This site poses two chemical problems at once: a binder must cover a greasy helical surface and also meet a neighbouring strand, where charged side chains mix with hydrophobic ones. The target is a DUF721 domain-containing protein from Spirochaetia, possibly just one domain of it, and the binder is a nanobody. All structures and outcomes here are model predictions, not experimental results.

Target sequence: MKDKKPRLCKEGEPLEGRKVLDFVLRSLDIRTDNPKAAIGFEWQKIIGNRLYPHVKIVEIKGTTLVLRADHPSWAQIALMQQKKILALITKKYPSLGIKSIQMLSS

Starting nanobody: QVQLVESGGGLVQAGGSLRLSCAASGSISNILLEGWYRQAPGKQRELVAAITRRGNILYADSVKGRFTLSRDNAKNTVYLQMNSLKPEDTAVYYCNVYAFGEYWGQGTQVTVSS

Structure prediction before any mutation:
Amino acid sequence: MKDKKPRLCKEGEPLEGRKVLDFVLRSLDIRTDNPKAAIGFEWQKIIGNRLYPHVKIVEIKGTTLVLRADHPSWAQIALMQQKKILALITKKYPSLGIKSIQMLSS
Amino acid sequence: QVQLVESGGGLVQAGGSLRLSCAASGSISNILLEGWYRQAPGKQRELVAAITRRGNILYADSVKGRFTLSRDNAKNTVYLQMNSLKPEDTAVYYCNVYAFGEYWGQGTQVTVSS
């Protein structure tokens, strides 16, 4: 359950707050109780480091994963990789039933 | 794009109080966790207080009994009431919302002078 204090941020790790957030989520069992939380937490690994700061999950509507990009260029890059993204999601999170991506951009 | 906006920080003497507020600039679906974190210079960011969707609240040991986290669902706003402030509470305080990912505010400075 809670087995140690928050870990120090290591060089090359994601956002500064990610480590403490991961500790809190594990302490509260949020990821194990909610598959939608699991895909959200693993999003950086799924979408890749290049796209992660620019493309976020907004929601899951039925079998559609709704994403938002912060610029149309990032939306286009993500859509060029959508087969890869969907394959990873289907392999890791089959219970979510995701079959397609809807891309929003602002 | 949705942004979190913190307010309520400032300079206060030891023993004093501050109330931090965090509001989202838009709608965030599927919120699972909301809370406050802080980071003093040269230190790692640490949990202050967080509340789950079900209402469970987790506090850092160092703030228990002095800080109170609350949520106003009508205003979609999370508050941190900080009482009996100590110089050790000096830090930048960050609001966080976790949903399908993480949202962080830009931070608000809290400085507690002796």
């Amino acid at each position: 359950m809670k087995d140690k204090k928050p870990r120090l941020c290591k060089e090359g790790e994601p956002l500064e707050g990610r480590k403490v957030l991961d500790f809190v989520l594990r302490s509260l069992d949020i990821r194990t109780d909610n598959p939608k939380a699991a895909i959200g937490f693993e999003w950086q690994k799924i979408i890749g480091n290049r796209l992660y700061p620019h493309v976020k999950i907004v929601e899951i509507k039925g079998t559609t994963l709704v994403l938002r990009a912060d610029h149309p260029s990032w939306a286009q890059i993500a859509l060029m990789q959508q087969k890869k993204i969907l394959a990873l999601i289907t392999k890791k999170y089959p219970s979510l039933g995701i079959k397609s991506i809807q891309m929003l951009s602002s | 794009q949705v942004q979190l906006v913190e307010s309520g920080g400032g300079l206060v003497q030891a023993g004093g109080s501050l109330r931090l507020s965090c509001a989202a600039s838009g709608s965030i679906s599927n919120i699972l966790l909301e809370g406050w974190y802080r980071q003093a210079p040269g230190k790692q960011r640490e949990l202050v207080a967080a509340i789950t969707r079900r209402g469970n609240i987790l506090y850092a040991d160092s703030v228990k009994g002095r800080f109170t986290l609350s949520r106003d669902n009508a205003k979609n706003t999370v508050y941190l009431q900080m009482n009996s402030l100590k110089p050790e509470d000096t830090a930048v305080y960050y609001c966080n919302v976790y949903a399908f990912g993480e949202y962080w505010g830009q931070g608000t400075q809290v400085t507690v002078s002796s």

Residues are numbered sequentially along each chain, not by an antibody scheme. At the start, the nanobody's L32 and L33 in CDR1 rest on target I30, while T52 and L58 in CDR2 cover target L28. In CDR3, Y98 lies against the helices and F100 reaches the target strand, which runs from K56 to I60. Each trial is compared with the parent sequence, meaning the best design so far, and every substitution is in the nanobody.

## Trial 1: L32G

L32G, in CDR1, is expected to hurt. The leucine rests against target I30 and A37, and with glycine there the nanobody has no reliable predicted placement. Glycine removes hydrophobic surface and loosens the backbone, and either could explain the loss. Leucine stays.

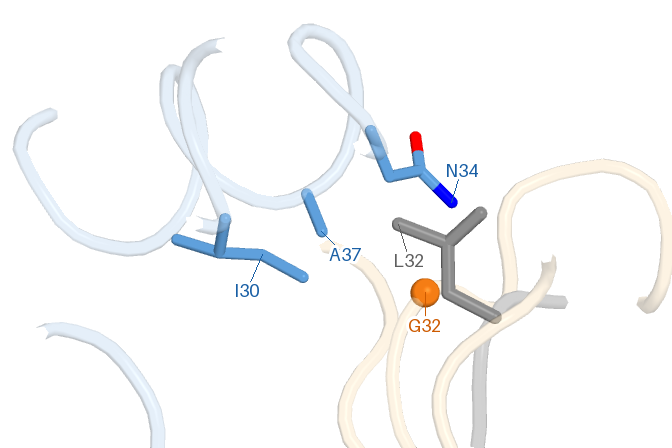
L32G beside target I30, N34 and A37, with the old side chain in gray, the new residue in orange and the target in blue. The close-ups each come from a single predicted structure, whose polar contacts are dashed; the discussion ignores those that don't recur across predictions.

## Trial 2: Y98G

The CDR3 substitution Y98G is expected to hurt badly. Tyrosine does two jobs here, contacting target L21, L25, A37 and F41 and hydrogen bonding to the backbone of the last two. Glycine has no side chain for either job, which probably explains why no convincing complex emerges. The parent sequence stands.

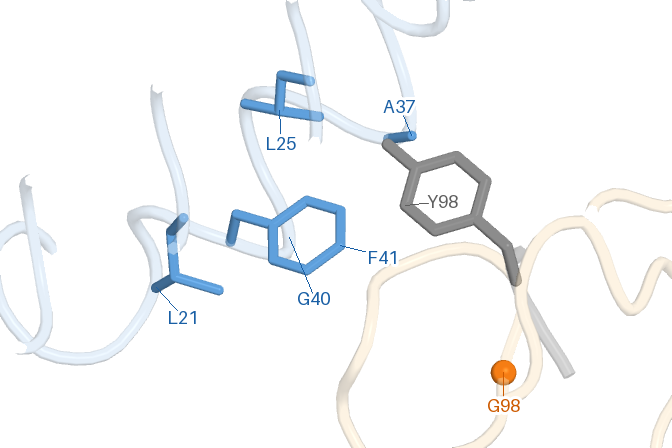
Y98G with target L21, L25, A37, G40 and F41.

## Trial 3: F100N and Y103F

Together, F100N and Y103F in CDR3 are expected to hurt severely. In the parent sequence, F100 spans target K36 and I57 through I60, whereas Y103 only grazes target K56 and I57. The variant cannot be placed with confidence. Trading a broad ring for a small polar amide is the likelier cause, but the two effects are not separated. Neither substitution is kept.

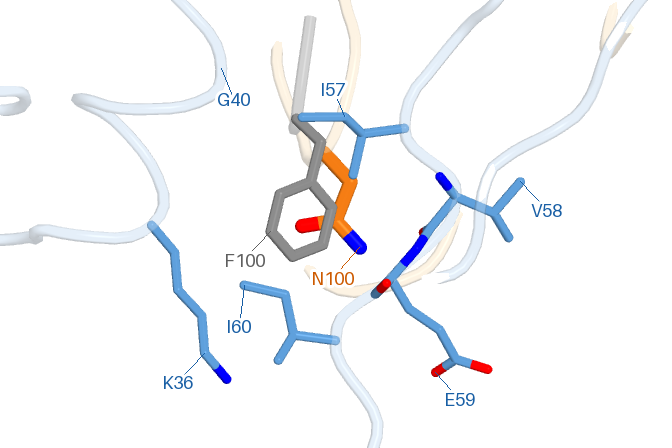
F100N, with the variant laid onto the earlier pose, near target K36, G40 and I57 through I60.

## Trial 4: Y103D

Y103D is expected to hurt and is set aside. Aspartate gives up the tyrosine's light touch on target K56 and I57, and the nanobody shifts. Its Y98 loses the hydrogen bond to target A37, and framework R45 leaves target V20, although F100 gains target I39.

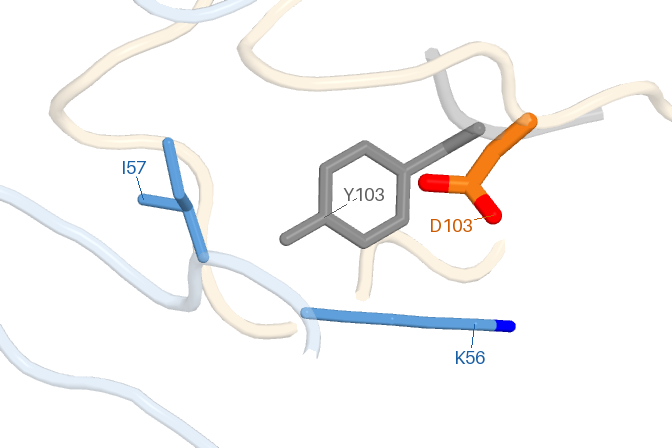
Y103D beside target K56 and I57.

## Trial 5: Y103A

A small, neutral replacement, Y103A, is also expected to hurt. Alanine makes no lasting target contact, and the nanobody again moves: N30 reaches the strand, but L32 and L33 both leave target I30. Since alanine and aspartate both fare worse, charge alone is an unlikely explanation. The tyrosine, which is retained, may help orient the binder.

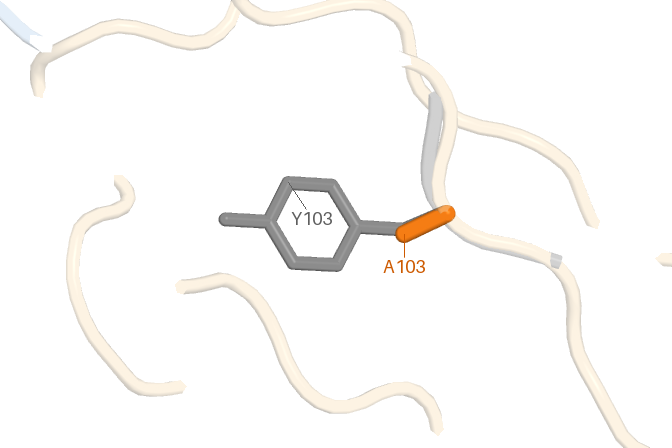
Y103A, with the old binder laid onto the new pose and no target residue near enough to draw.

## Trial 6: L33F and F100Y

Combining L33F in CDR1 with F100Y in CDR3 is expected to help. Where L33 reaches only target I30, F33 covers L21, V24, L25, L28 and I30, an aliphatic patch well suited to a large nonpolar ring. Y100 keeps the strand contacts and exchanges target K36 for I39.

As the pose adjusts, binder T52 and L58 gain helical contacts, while Y98 loses target L25 and its bond to A37. Wider coverage by F33 is a plausible source of the gain, though neither substitution is tested alone. Both enter the parent sequence.

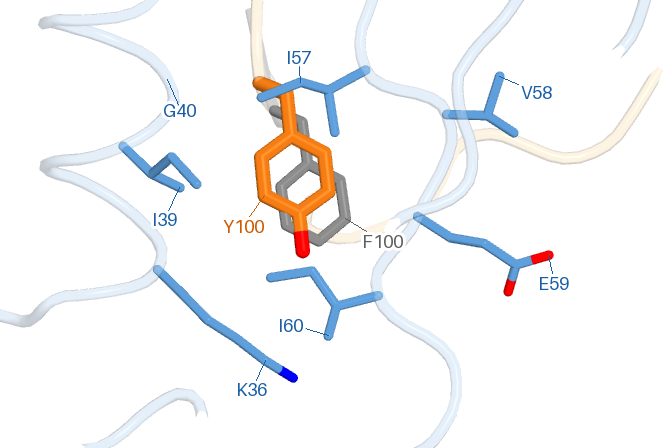
F100Y among target K36, I39, G40 and I57 through I60.

## Trial 7: L32Y

In this new background, L32Y is expected to hurt greatly. Leucine contacts target I30, while the tyrosine variant has no dependable docked arrangement. The ring may fit poorly in this setting, or its hydroxyl may be buried without a partner; the contacts cannot say which. The substitution is dropped.

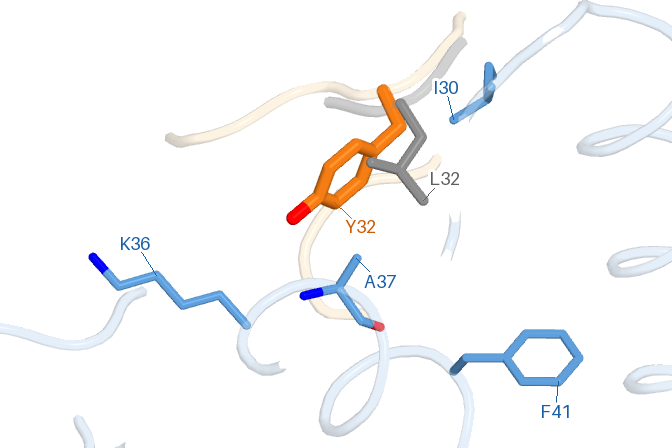
L32Y near target I30, K36, A37 and F41.

## Trial 8: G101Q

G101Q, in CDR3, is expected to help. Glycine has no consistent contact, but glutamine lies against target K56 and hydrogen bonds to the backbone of I57. An amide can both donate and accept hydrogen bonds, making it a natural partner for exposed strand backbone. These gains apparently outweigh binder Y100 losing target V58, and Q101 is carried forward.

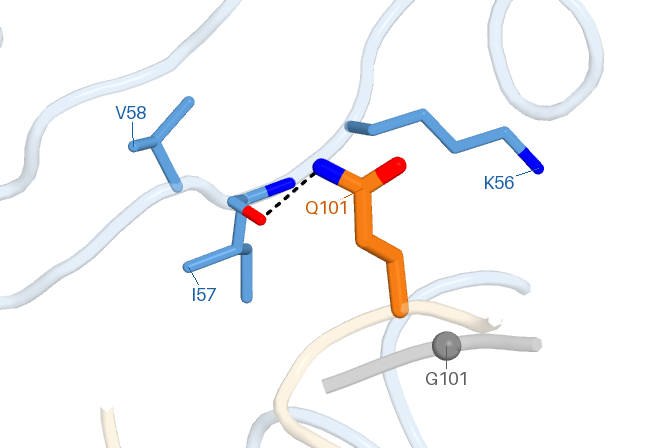
G101Q alongside target K56, I57 and V58.

## Trial 9: T52L

In CDR2, T52L is expected to hurt considerably. Threonine touches target L28 and I30, whereas leucine meets V24 and L28 in a shifted pose. Binder F33 loses target L28 and I30, and L58 loses target S27. The larger side chain seems to compete with its neighbours for the same patch, so added hydrophobicity brings no benefit. Threonine remains.

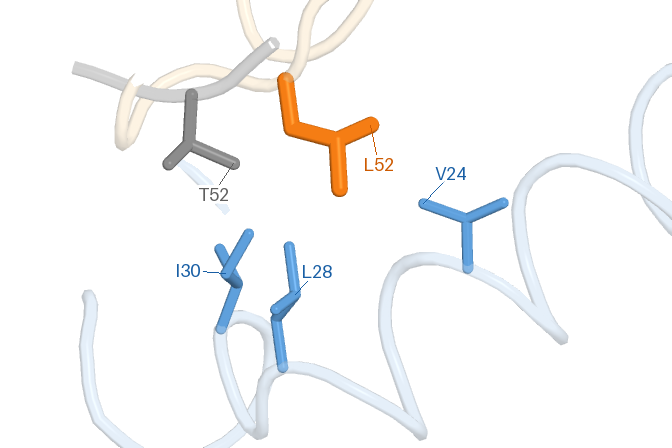
T52L with target V24, L28 and I30.

## Trial 10: N30K and N56D

The pair N30K in CDR1 and N56D in CDR2 is expected to hurt badly. In the parent sequence both asparagines hydrogen bond to target backbone, N30 at K36 and N56 at L28. The variant's placement is uncertain. Charged groups cost more to strip of water than neutral amides, which may matter at either position. Both substitutions are discarded.

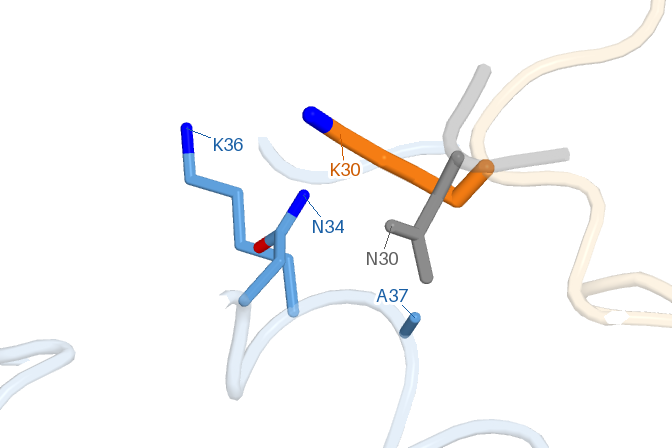
N30K near target N34, K36 and A37.

## Trial 11: L58F and E102F

Adding two rings, L58F in CDR2 and E102F in CDR3, is expected to hurt substantially. F58 keeps target S27 but loses L28. F102 reaches target V20 and F41, where the glutamate only brushes C9. The nanobody repositions and makes other new contacts, but L32 leaves target I30 and F33 leaves target L21. The new contacts seem to come at the expense of a better arrangement, and the parent sequence is unchanged.

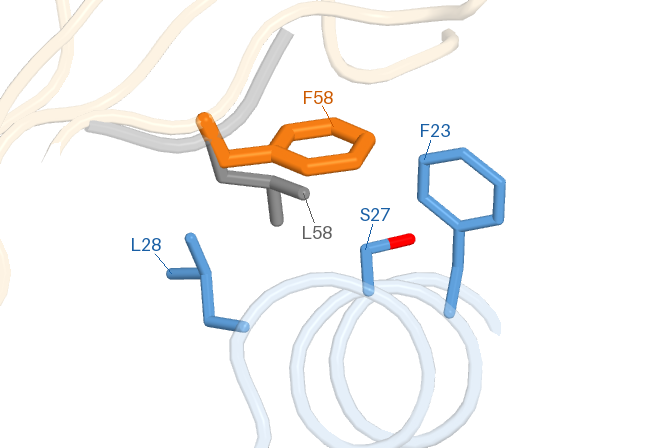
L58F, with the old binder laid onto the new pose, beside target F23, S27 and L28.

## Trial 12: S29T and Q101H

S29T in CDR1, paired with Q101H, is expected to hurt. Position 29 trades contact with target E59 for a hydrogen bond to the backbone of V58. Histidine still meets target K56 but lacks glutamine's bond to the I57 backbone, perhaps because its rigid ring cannot reach the same way. That loss may explain the result, though S29T could contribute. Neither is adopted.

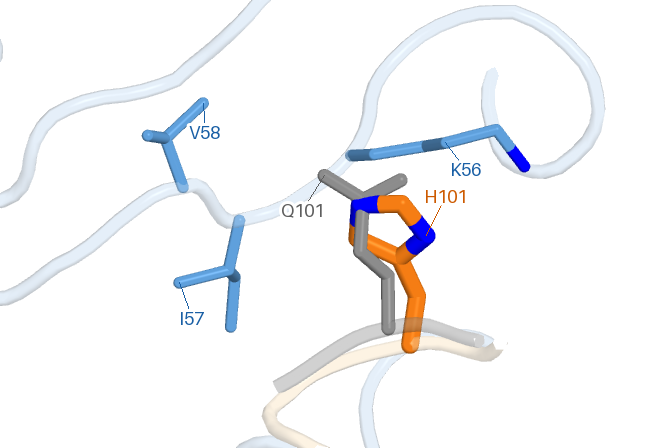
Q101H beside target K56, I57 and V58.

## Trial 13: I28T and L32F

Two CDR1 substitutions, I28T and L32F, are together expected to help. Position 28 has no persistent target contact before or after. Position 32 moves from target I30 and A37 to N34, K36 and A37. In the adjusted pose, binder Y98 regains its hydrogen bonds to the backbone of target A37 and F41, while S29 leaves target E59 and F33 leaves target L28.

The contrast with L32Y suggests that this spot accepts a ring but not its hydroxyl. That remains an inference, since the backgrounds differ and I28T may affect the loop. Both substitutions join the parent sequence.

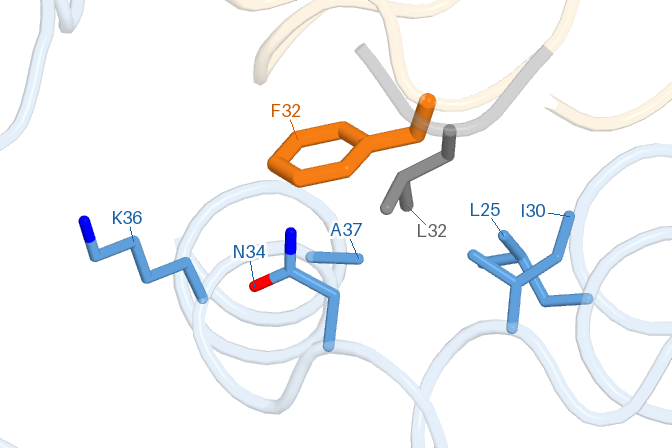
L32F among target L25, I30, N34, K36 and A37.

## Trial 14: N30K and I57F

N30K, now with I57F in CDR2, is expected to hurt severely. Binder N30 skims target V58 and E59, and binder I57 skims target L28; neither replacement holds a contact. The pose changes, separating T52 from target I30, L58 from S27 and Y98 from L25. The damage therefore looks indirect. Both variants containing K30 fare poorly, but lysine is never tested alone. The pair is left behind.

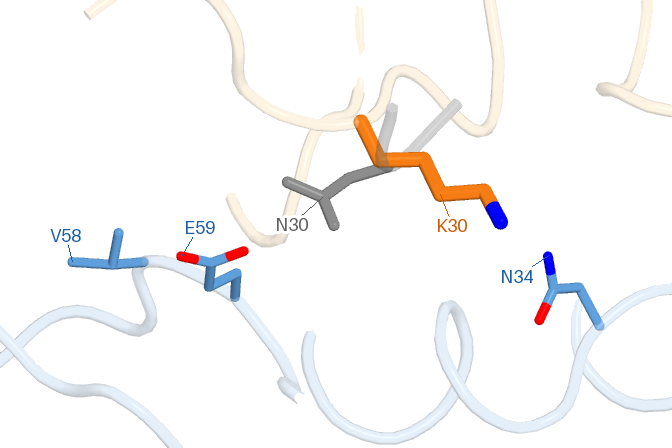
N30K with target N34, V58 and E59.

## Trial 15: N56S and Y98V

N56S with Y98V is expected to hurt greatly. Serine, like asparagine, only grazes target L28. Valine touches target F41 but gives up the tyrosine's contacts with L21, L25 and A37 and both backbone hydrogen bonds. New bonds from binder T52 and Y100 do not compensate. Given the Y98G result, the missing tyrosine is the probable cause, and the parent sequence stands.

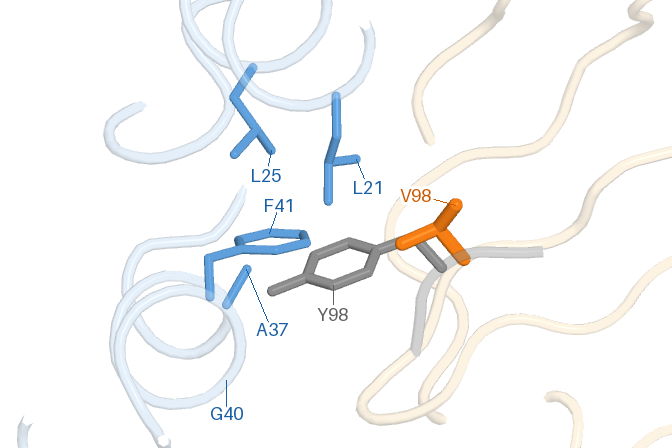
Y98V beside target L21, L25, A37, G40 and F41.

## Trial 16: T52D and Y100R

Introducing T52D and Y100R is expected to hurt badly. T52 sits against target L28 and I30, and Y100 covers target K36, G40, I57, E59 and I60. With both replaced, no trustworthy pose is found. Aspartate would put a charge against hydrophobic residues, and arginine removes the ring from the strand, so either could be responsible. Neither is kept.

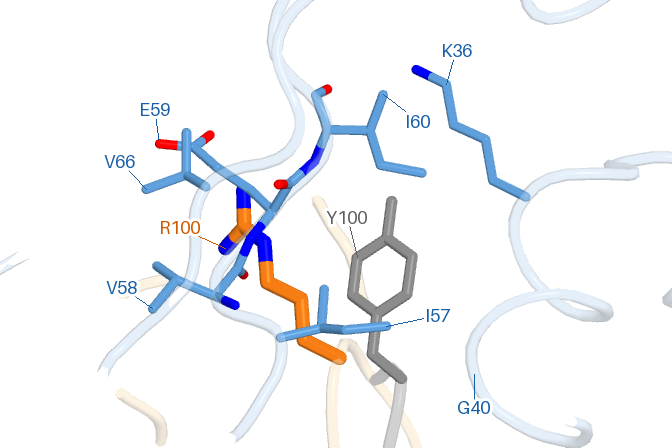
Y100R, with the variant laid onto the earlier pose, near target K36, G40, I57 through I60 and V66.

## The final design

The best design comes from trial 13 and carries I28T, L32F, L33F, F100Y and G101Q. Together these substitutions are expected to help greatly relative to the start, and the interface is predicted with confidence.

Final nanobody: QVQLVESGGGLVQAGGSLRLSCAASGSTSNIFFEGWYRQAPGKQRELVAAITRRGNILYADSVKGRFTLSRDNAKNTVYLQMNSLKPEDTAVYYCNVYAYQEYWGQGTQVTVSS

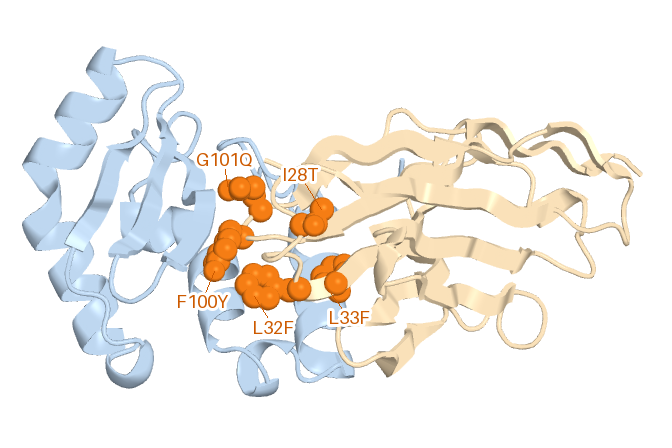
The whole final complex, with the target in pale blue, the binder in pale orange and side chains that differ from the start as orange spheres.

On the target's helices, the predictions favor aromatic coverage. Binder F33 spreads over target L21, V24, L25 and I30, while F32 meets target N34, K36 and A37. Tyrosine at 98 combines hydrophobic contact with hydrogen bonds to the target backbone. Beside these rings, a compact threonine at 52 and a leucine at 58 cover target L28.

Along the strand, they favor an aromatic residue at 100 and a glutamine at 101 that can bond to the backbone of target I57. Tyrosine at 103 is worth keeping despite its sparse contacts.

The predictions argue against shrinking Y98, placing glycine or tyrosine at 32, and enlarging T52 to leucine. On the weaker evidence of paired substitutions, they also discourage new charges at 30, 52, 56 and 100, and extra rings at binder positions 57, 58 and 102. Added bulk appears useful on this target only where it fills open surface and leaves the neighbouring contacts largely intact.